The target was a DNA-binding response regulator from Paenibacillus, with the sequence: MASLKILVVEDDPIWLMCICDYLERETDMKGCHRASNKEEAIQICREVCPDVVLMDIHFSDGKFDGIDAVLEIKTFMETKIIMLTSFTEKEMIINSFAAGAVSYVAKSDYKKLPSVIRAAMCEITPIQTLMSDYLRLRKEGQLAALTQAEKEVFGLIEQGFTQSQIEKKLYKSSSTIKNQVNRILKKFNVRSSKEAIEKVKSRRFFE

Its site was mostly helical, with a few loop residues, and the binder was a nanobody (VHH) that started as: EVQLVESGGGVVQPGGSLRLSCVASRITSGPPVKAWYRQTPGNQRDWLATIFDDGNPIYADSVKGRFTVSRDNAKNTVYLQMNSLRPEDTALYYCRDLAGDYWGQGTLVTVSS

Predicted structure:
């Protein structure tokens, strides 16, 4: 029977050992890979290409490196990332899903892990669907401050159009488009179009 | 907040036995995995044993065969049965909730002839 390739990321060595021991009781979850920090987790992801990553939010004293690790992993591979953490704050949950996690499990609910892991491999879950809708509505709310003209310009920026292409497509002068871009940046409180795009995509929205 | 209270420590002769208890006085989310640790002065806390909700245990090699961890979920209590005690087992013994990272205040075990 083929085993799922699972990586568990946790800086507490006893918890890491215990979770791996628990999961390895399942016939399809033998030989869990282990990492104790963000850098190790990323390296193992590149080497092993795990099917599932169980990611703690907090690896270092006073740092939330787990969400940063999810962001980085999702830039270079497709894997199912499940947050396994003691943190239950709404902002942390939202930021985890915005970064690309597919599920969120409290450490006190560790007994659900085999079923949550298997579900992540098979189908989009109701929480993924609801979170996708929430993130879409959040984007709509963030864009609500823009005028219709500004929304047109921002939409073209998101699609990768240059300023000169936007000028041609919208039949507007360079100064008009520059002014509209500056107003968009001011409304988002950012300094560049790249920062504006990142803010709307909800990747680490609350730095 | 969860409070963990250890009890059952004391003075015992080498070769003797003690049973430690750890009671959780408040539960908001149910702490499912408990561990026992011990600490001697000037050293880090050493892990001894872990017990899952279902009663399955894991032991450190240093105590395997001499110590037994068990639990009574109805009383929200975990136990550490310590047999064949040695002078090097003298330490302050702590209970820990691994999921919430809560620690008890410790109970002192002294093994001396």
């Amino acid at each position: 029977m083929a085993s799922l390739k699972i990586l568990v990321v946790e800086d507490d060595p006893i918890w890491l050992m215990c979770i791996c021991d628990y999961l390895e009781r399942e016939t399809d979850m033998k030989g869990c890979h282990r990492a104790s920090n963000k850098e190790e987790a990323i390296q193992i992801c590149r080497e092993v290409c795990p099917d599932v990553v169980l990611m703690d939010i907090h690896f270092s004293d006073g740092k939330f490196d787990g969400i940063d690790a999810v962001l980085e992993i999702k830039t270079f591979m497709e894997t199912k990332i499940i947050m396994l953490t003691s943190f239950t704050e709404k902002e942390m949950i939202i930021n985890s899903f915005a970064a690309g996690a597919v599920s969120y499990v409290a450490k006190s609910d560790y007994k659900k892990l085999p079923s949550v892991i298997r579900a992540a491999m098979c189908e989009i879950t109701p929480i993924q669907t609801l979170m996708s809708d929430y993130l879409r509505l959040r984007k709509e709310g963030q864009l609500a401050a823009l005028t219709q003209a500004e929304k047109e310009v921002f939409g073209l920026i998101e699609q990768g159009f240059t300023q000169s292409q936007i000028e041609k497509k919208l039949y507007k002068s360079s100064s008009t488009i520059k002014n509209q871009v500056n107003r968009i940046l001011k409304k988002f409180n950012v300094r560049s179009s790249k920062e504006a795009i990142e803010k709307v995509k909800s990747r680490r929205f609350f730095e | 907040e969860v409070q963990l209270v250890e009890s059952g420590g004391g003075v015992v002769q080498p070769g003797g036995s003690l049973r430690l208890s750890c009671v959780a006085s408040r539960i908001t989310s149910g702490p499912p995995v408990k561990a026992w640790y011990r600490q001697t002065p000037g050293n880090q806390r050493d892990w001894l044993a872990t017990i899952f909700d279902d009663g399955n245990p894991i032991y450190a090699d240093s105590v395997k065969g001499r110590f037994t961890v068990s639990r009574d979920n109805a009383k929200n209590t975990v136990y550490l049965q310590m047999n064949s005690l040695r002078p090097e087992d003298t330490a302050l013994y702590y209970c820990r909730d691994l999921a919430g990272d809560y620690w008890g205040q410790g109970t002192l075990v002294t093994v001396s002839s």

Residues are numbered sequentially along each chain. The target site combined nonpolar and aromatic residues (I14, W15, M17, C18, Y22, Y110) with charged ones (D12, D21, R25, K107, K111) and two loop serines (S86, S108). All structures and outcomes here were computed, and binding was never measured.

The first mutant, D53V/A99Y, was far inferior to the starting design by the score. In CDR2, D53 had formed a salt bridge with target K111, while A99 in CDR3 had rested against target K107 and S108 and made a backbone hydrogen bond to S86. The mutant could not be placed reliably, so the lost charge and the bulky tyrosine were only possible causes.

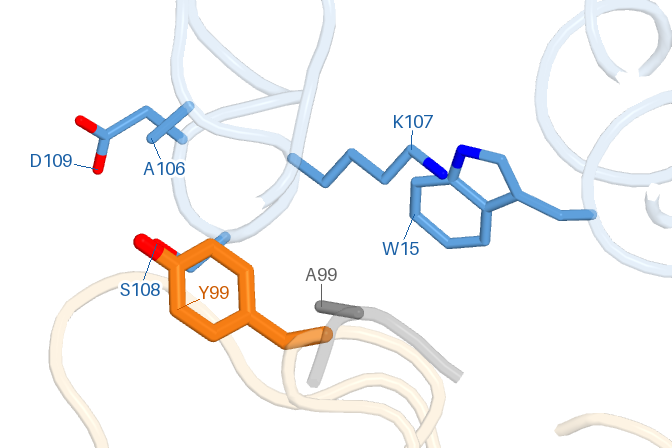
A99Y is laid onto the earlier design's pose near target W15, K107 and S108, with the old side chain gray, the new one orange and target residues blue. Only one of the repeated predictions is pictured each time, with dashes for its possible hydrogen bonds; the text counts only contacts that most of the models share.

D54Q/I58L/L98F brought a large predicted loss. In CDR2, D54 had paired with target R25 and I58 had touched target C18 and D21, while L98 in CDR3 had covered target I14 and W15. No dependable complex emerged to show which edit mattered.

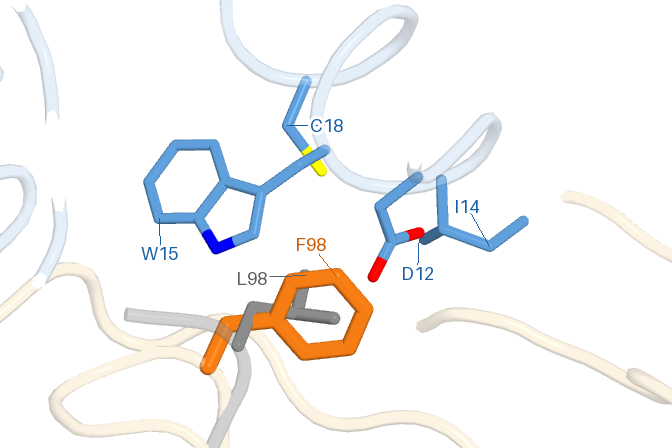
L98F is shown with target D12, I14, W15 and C18.

By the model, S29A/F52L/L98F was much less likely to bind, and its placement was uncertain. S29 in CDR1 had made no stable contact, but F52 in CDR2 had lain against target C18, Y22 and Y110. Removing that ring, or adding one at binder position 98, may have spoiled the fit.

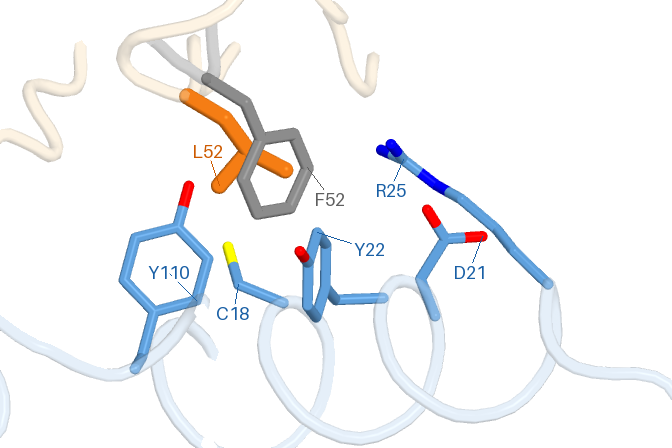
F52L is shown with target C18, Y22 and Y110.

P32L/V33L/A99V was predicted to improve binding and replaced the start as the working design. In CDR1, L32 grazed target S108 and Y110, where proline had made no lasting contact, and L33 kept valine's contacts with target W15 and Y110. In CDR3, V99 retained target K107 and S108 and added W15, although the backbone hydrogen bond to S86 was absent. Slightly larger nonpolar side chains plausibly filled the space around the tryptophan better, but no single edit could be credited.

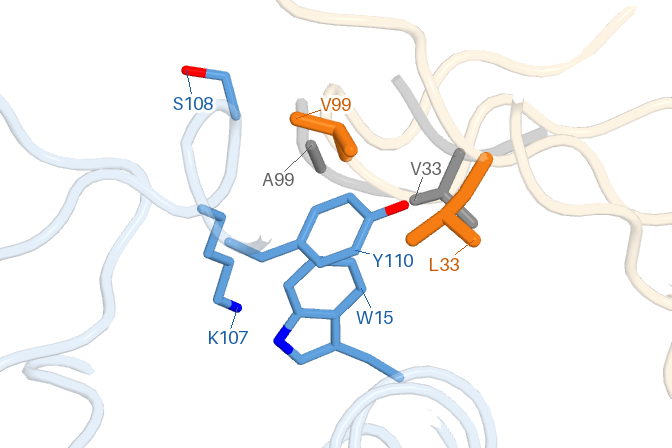
A99V and V33L appear beside target W15, K107, S108 and Y110.

With L33N/F52P, the modelled interaction got much weaker, and the binder had no reliable position. Both original residues had touched target Y110, with L33 also meeting W15 and F52 meeting C18 and Y22. A polar asparagine probably suited this surface poorly, and proline may have distorted CDR2.

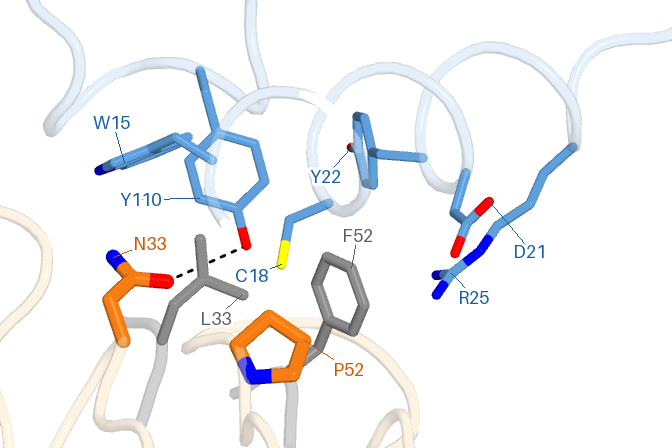
F52P and L33N appear beside target W15, C18, Y22 and Y110.

T50W/R96Y/V99Y was predicted to impair binding severely. It put large rings in place of T50 in CDR2, which had touched target C18, and two CDR3 residues: R96, the salt-bridge partner of target D12, and V99, beside target W15. Crowding and the lost charge were plausible causes, though no trustworthy arrangement was available to check.

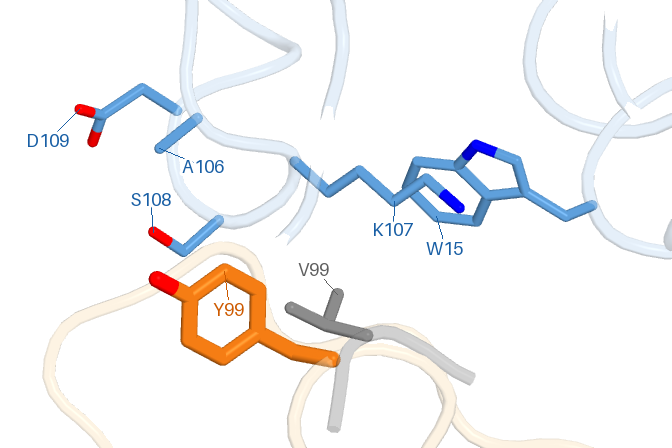
V99Y is overlaid on the earlier design's pose near target W15, K107 and S108.

G30N/D53Y left predicted binding essentially unchanged and was not kept. In CDR1, N30 lay against target S108, which glycine had only brushed. In CDR2, Y53 gave up the salt bridge to target K111 and made a backbone hydrogen bond to target Y110. That bridge therefore seemed replaceable, at least alongside these new contacts.

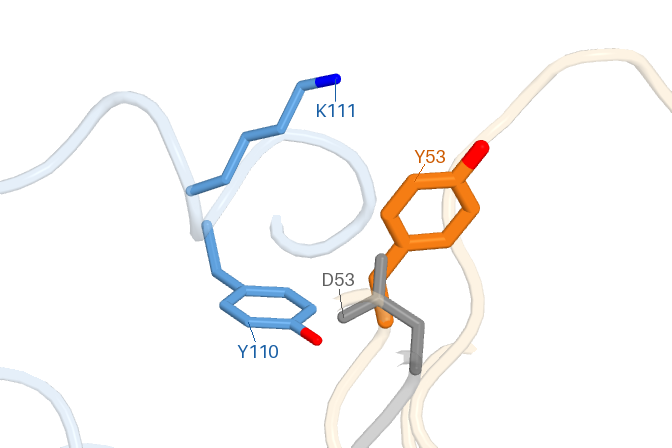
D53Y is shown with target Y110 and K111.

G30Y/L33F/R96A was far inferior to the working design by the score. In CDR1, Y30 only skimmed target S108, as glycine had, and F33 added target C18 to its neighbours. Binder D53 also gained a hydrogen bond to target Y110. However, A96 could not reach target D12, and binder V99 lost target W15. These losses, including the salt bridge, may have outweighed the additions.

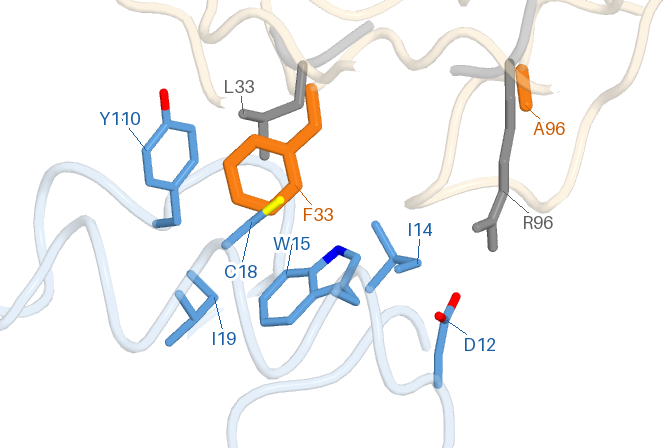
L33F and R96A are drawn with target D12, W15, C18 and Y110.

For L33W/F52I/L98E, the predicted loss was large and the new contacts could not be established. The edits enlarged the side chain beside target W15, removed the ring beside target Y22 and introduced a charge where leucine had met target I14 and W15. Any of these could have disrupted nonpolar packing.

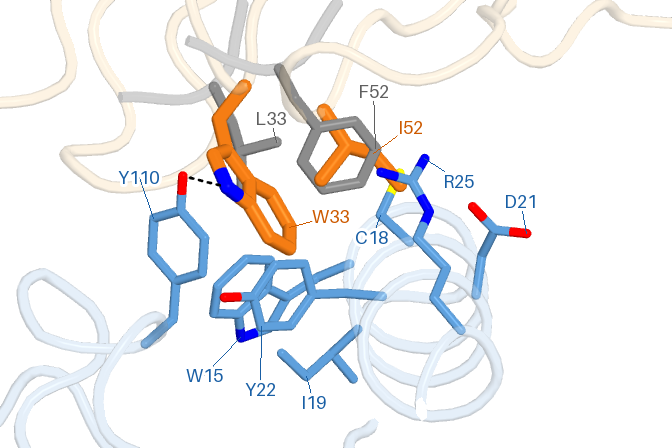
L33W and F52I are drawn with target W15, C18, Y22 and Y110.

The CDR1 mutant G30L/L33A was much less likely to bind, by the model, and its orientation was unresolved. Alanine was probably too short to replace L33 against target W15 and Y110. Losing the glycine near target S108 may also have restricted the loop.

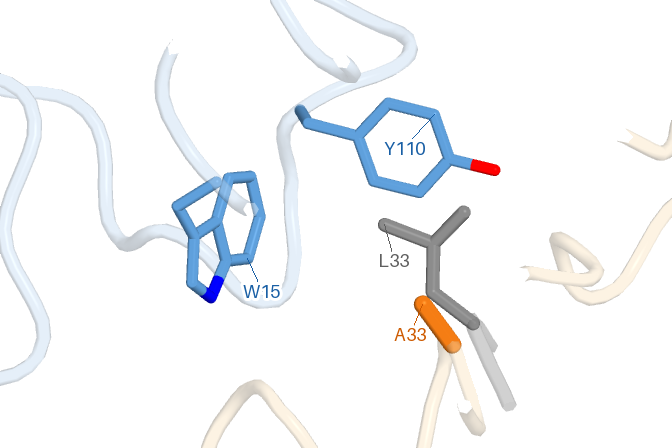
L33A is shown with target W15 and Y110.

L32M/D53Y/I58Y made the modelled interaction far weaker, leaving no credible placement. L32 had lightly touched target S108 and Y110, D53 had paired with target K111, and I58 had met target M17, C18 and D21. Because D53Y had been tolerated alongside G30N, suspicion fell more on the other edits, particularly a bulky tyrosine against the helix.

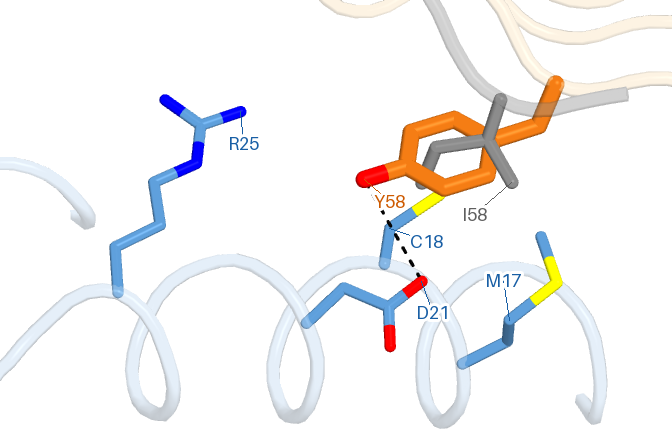
I58Y appears beside target M17, C18, D21 and R25.

I58L/G100Y was superior by the score and became the working design. In CDR2, L58 kept target C18 and D21 but no longer met M17. In CDR3, Y100 made glancing contact with target S108, where glycine had made no stable contact, and binder D53 gained a hydrogen bond to target Y110. These small changes did not clearly explain the predicted gain, although they showed that I58L, earlier part of a poor combination, could be accommodated.

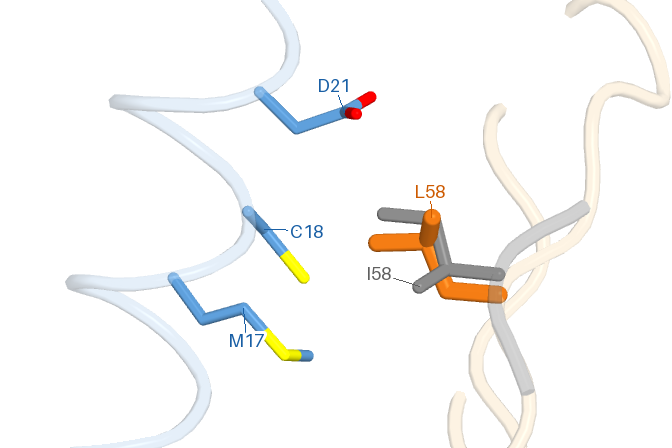
I58L appears beside target M17, C18 and D21.

L58F/L98A produced a large predicted loss. F58 reached target M17 as well as C18 and D21, but A98 lost leucine's contact with target I14. Binder L33 also parted from target Y110, and binder D53 lay less closely against target K111. Uncovering I14, or a shift caused by the larger ring, could have been responsible.

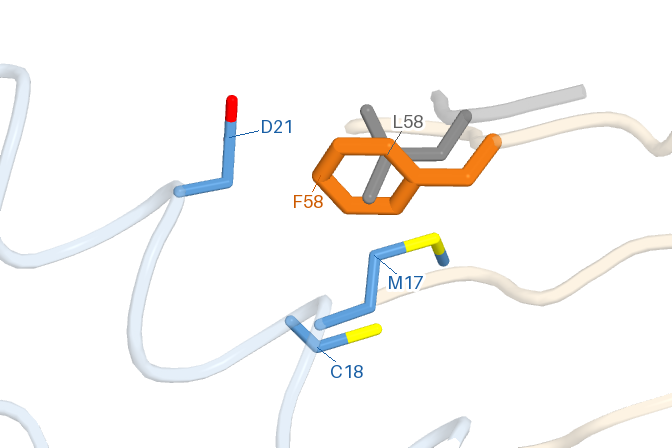
L58F is drawn with target M17, C18 and D21.

T50N/R96Y was predicted to impair binding greatly. N50 still met target C18, but Y96 offered target D12 only a light touch in place of a salt bridge. Binder L33 lost target Y110, while binder V99 lost target K107 and the backbone hydrogen bond to S86, which the working design had regained. The arginine may have helped hold CDR3 in position.

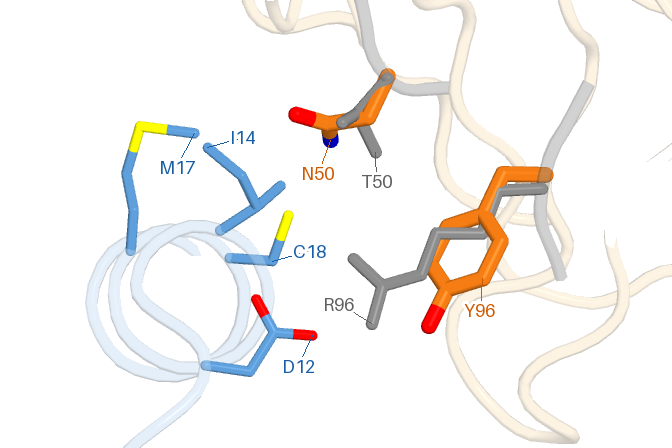
T50N and R96Y are shown with target D12, I14, M17 and C18.

With L33M/T50I/D53N, the modelled interaction became much weaker. M33 retained leucine's partners, and I50 touched target I14 as well as C18. N53 lay against target Y110 and hydrogen-bonded to it, but lacked the salt bridge to K111, and binder L58 lost target C18. Since that bridge had once been lost without a net penalty, disturbed packing around C18 may also have contributed.

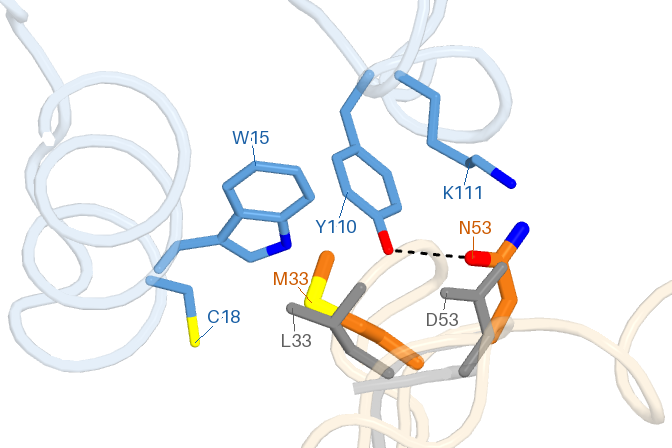
L33M and D53N are shown with target W15, C18, Y110 and K111.

The best design overall carried P32L/V33L/I58L/A99V/G100Y. It was superior to the start by the score, and its interface was predicted with moderate confidence. Its sequence was: EVQLVESGGGVVQPGGSLRLSCVASRITSGPLLKAWYRQTPGNQRDWLATIFDDGNPLYADSVKGRFTVSRDNAKNTVYLQMNSLRPEDTALYYCRDLVYDYWGQGTLVTVSS

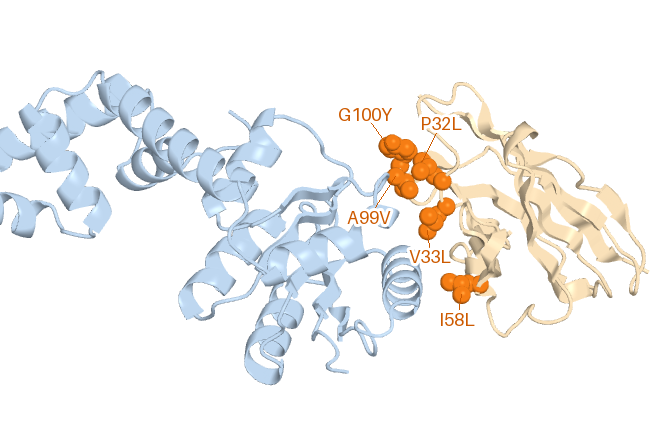
The whole final complex is shown with the target pale blue, the binder pale orange and side chains that differ from the start as orange spheres.

The predictions favored medium-sized aliphatic side chains over the target's nonpolar patch: binder L33 against target W15, C18 and Y110, L58 against C18 and D21, L98 against I14, and V99 against W15, K107 and S108. Binder F52 supplied a ring beside target Y22 and Y110, framework W47 covered target I14 and M17, the small T50 sat against target C18, and L32 met target S108. Around these, the favored designs kept complementary charges, pairing binder R96 with target D12, D54 with R25 and, less strictly, D53 with K111.

Every mutant combined several edits, so warnings about single positions remained inferences. Within that limit, the predictions argued against replacing binder F52, R96 or L98, against aromatic rings at binder positions 33, 50, 58 and 99, and against a tiny or polar side chain at position 33.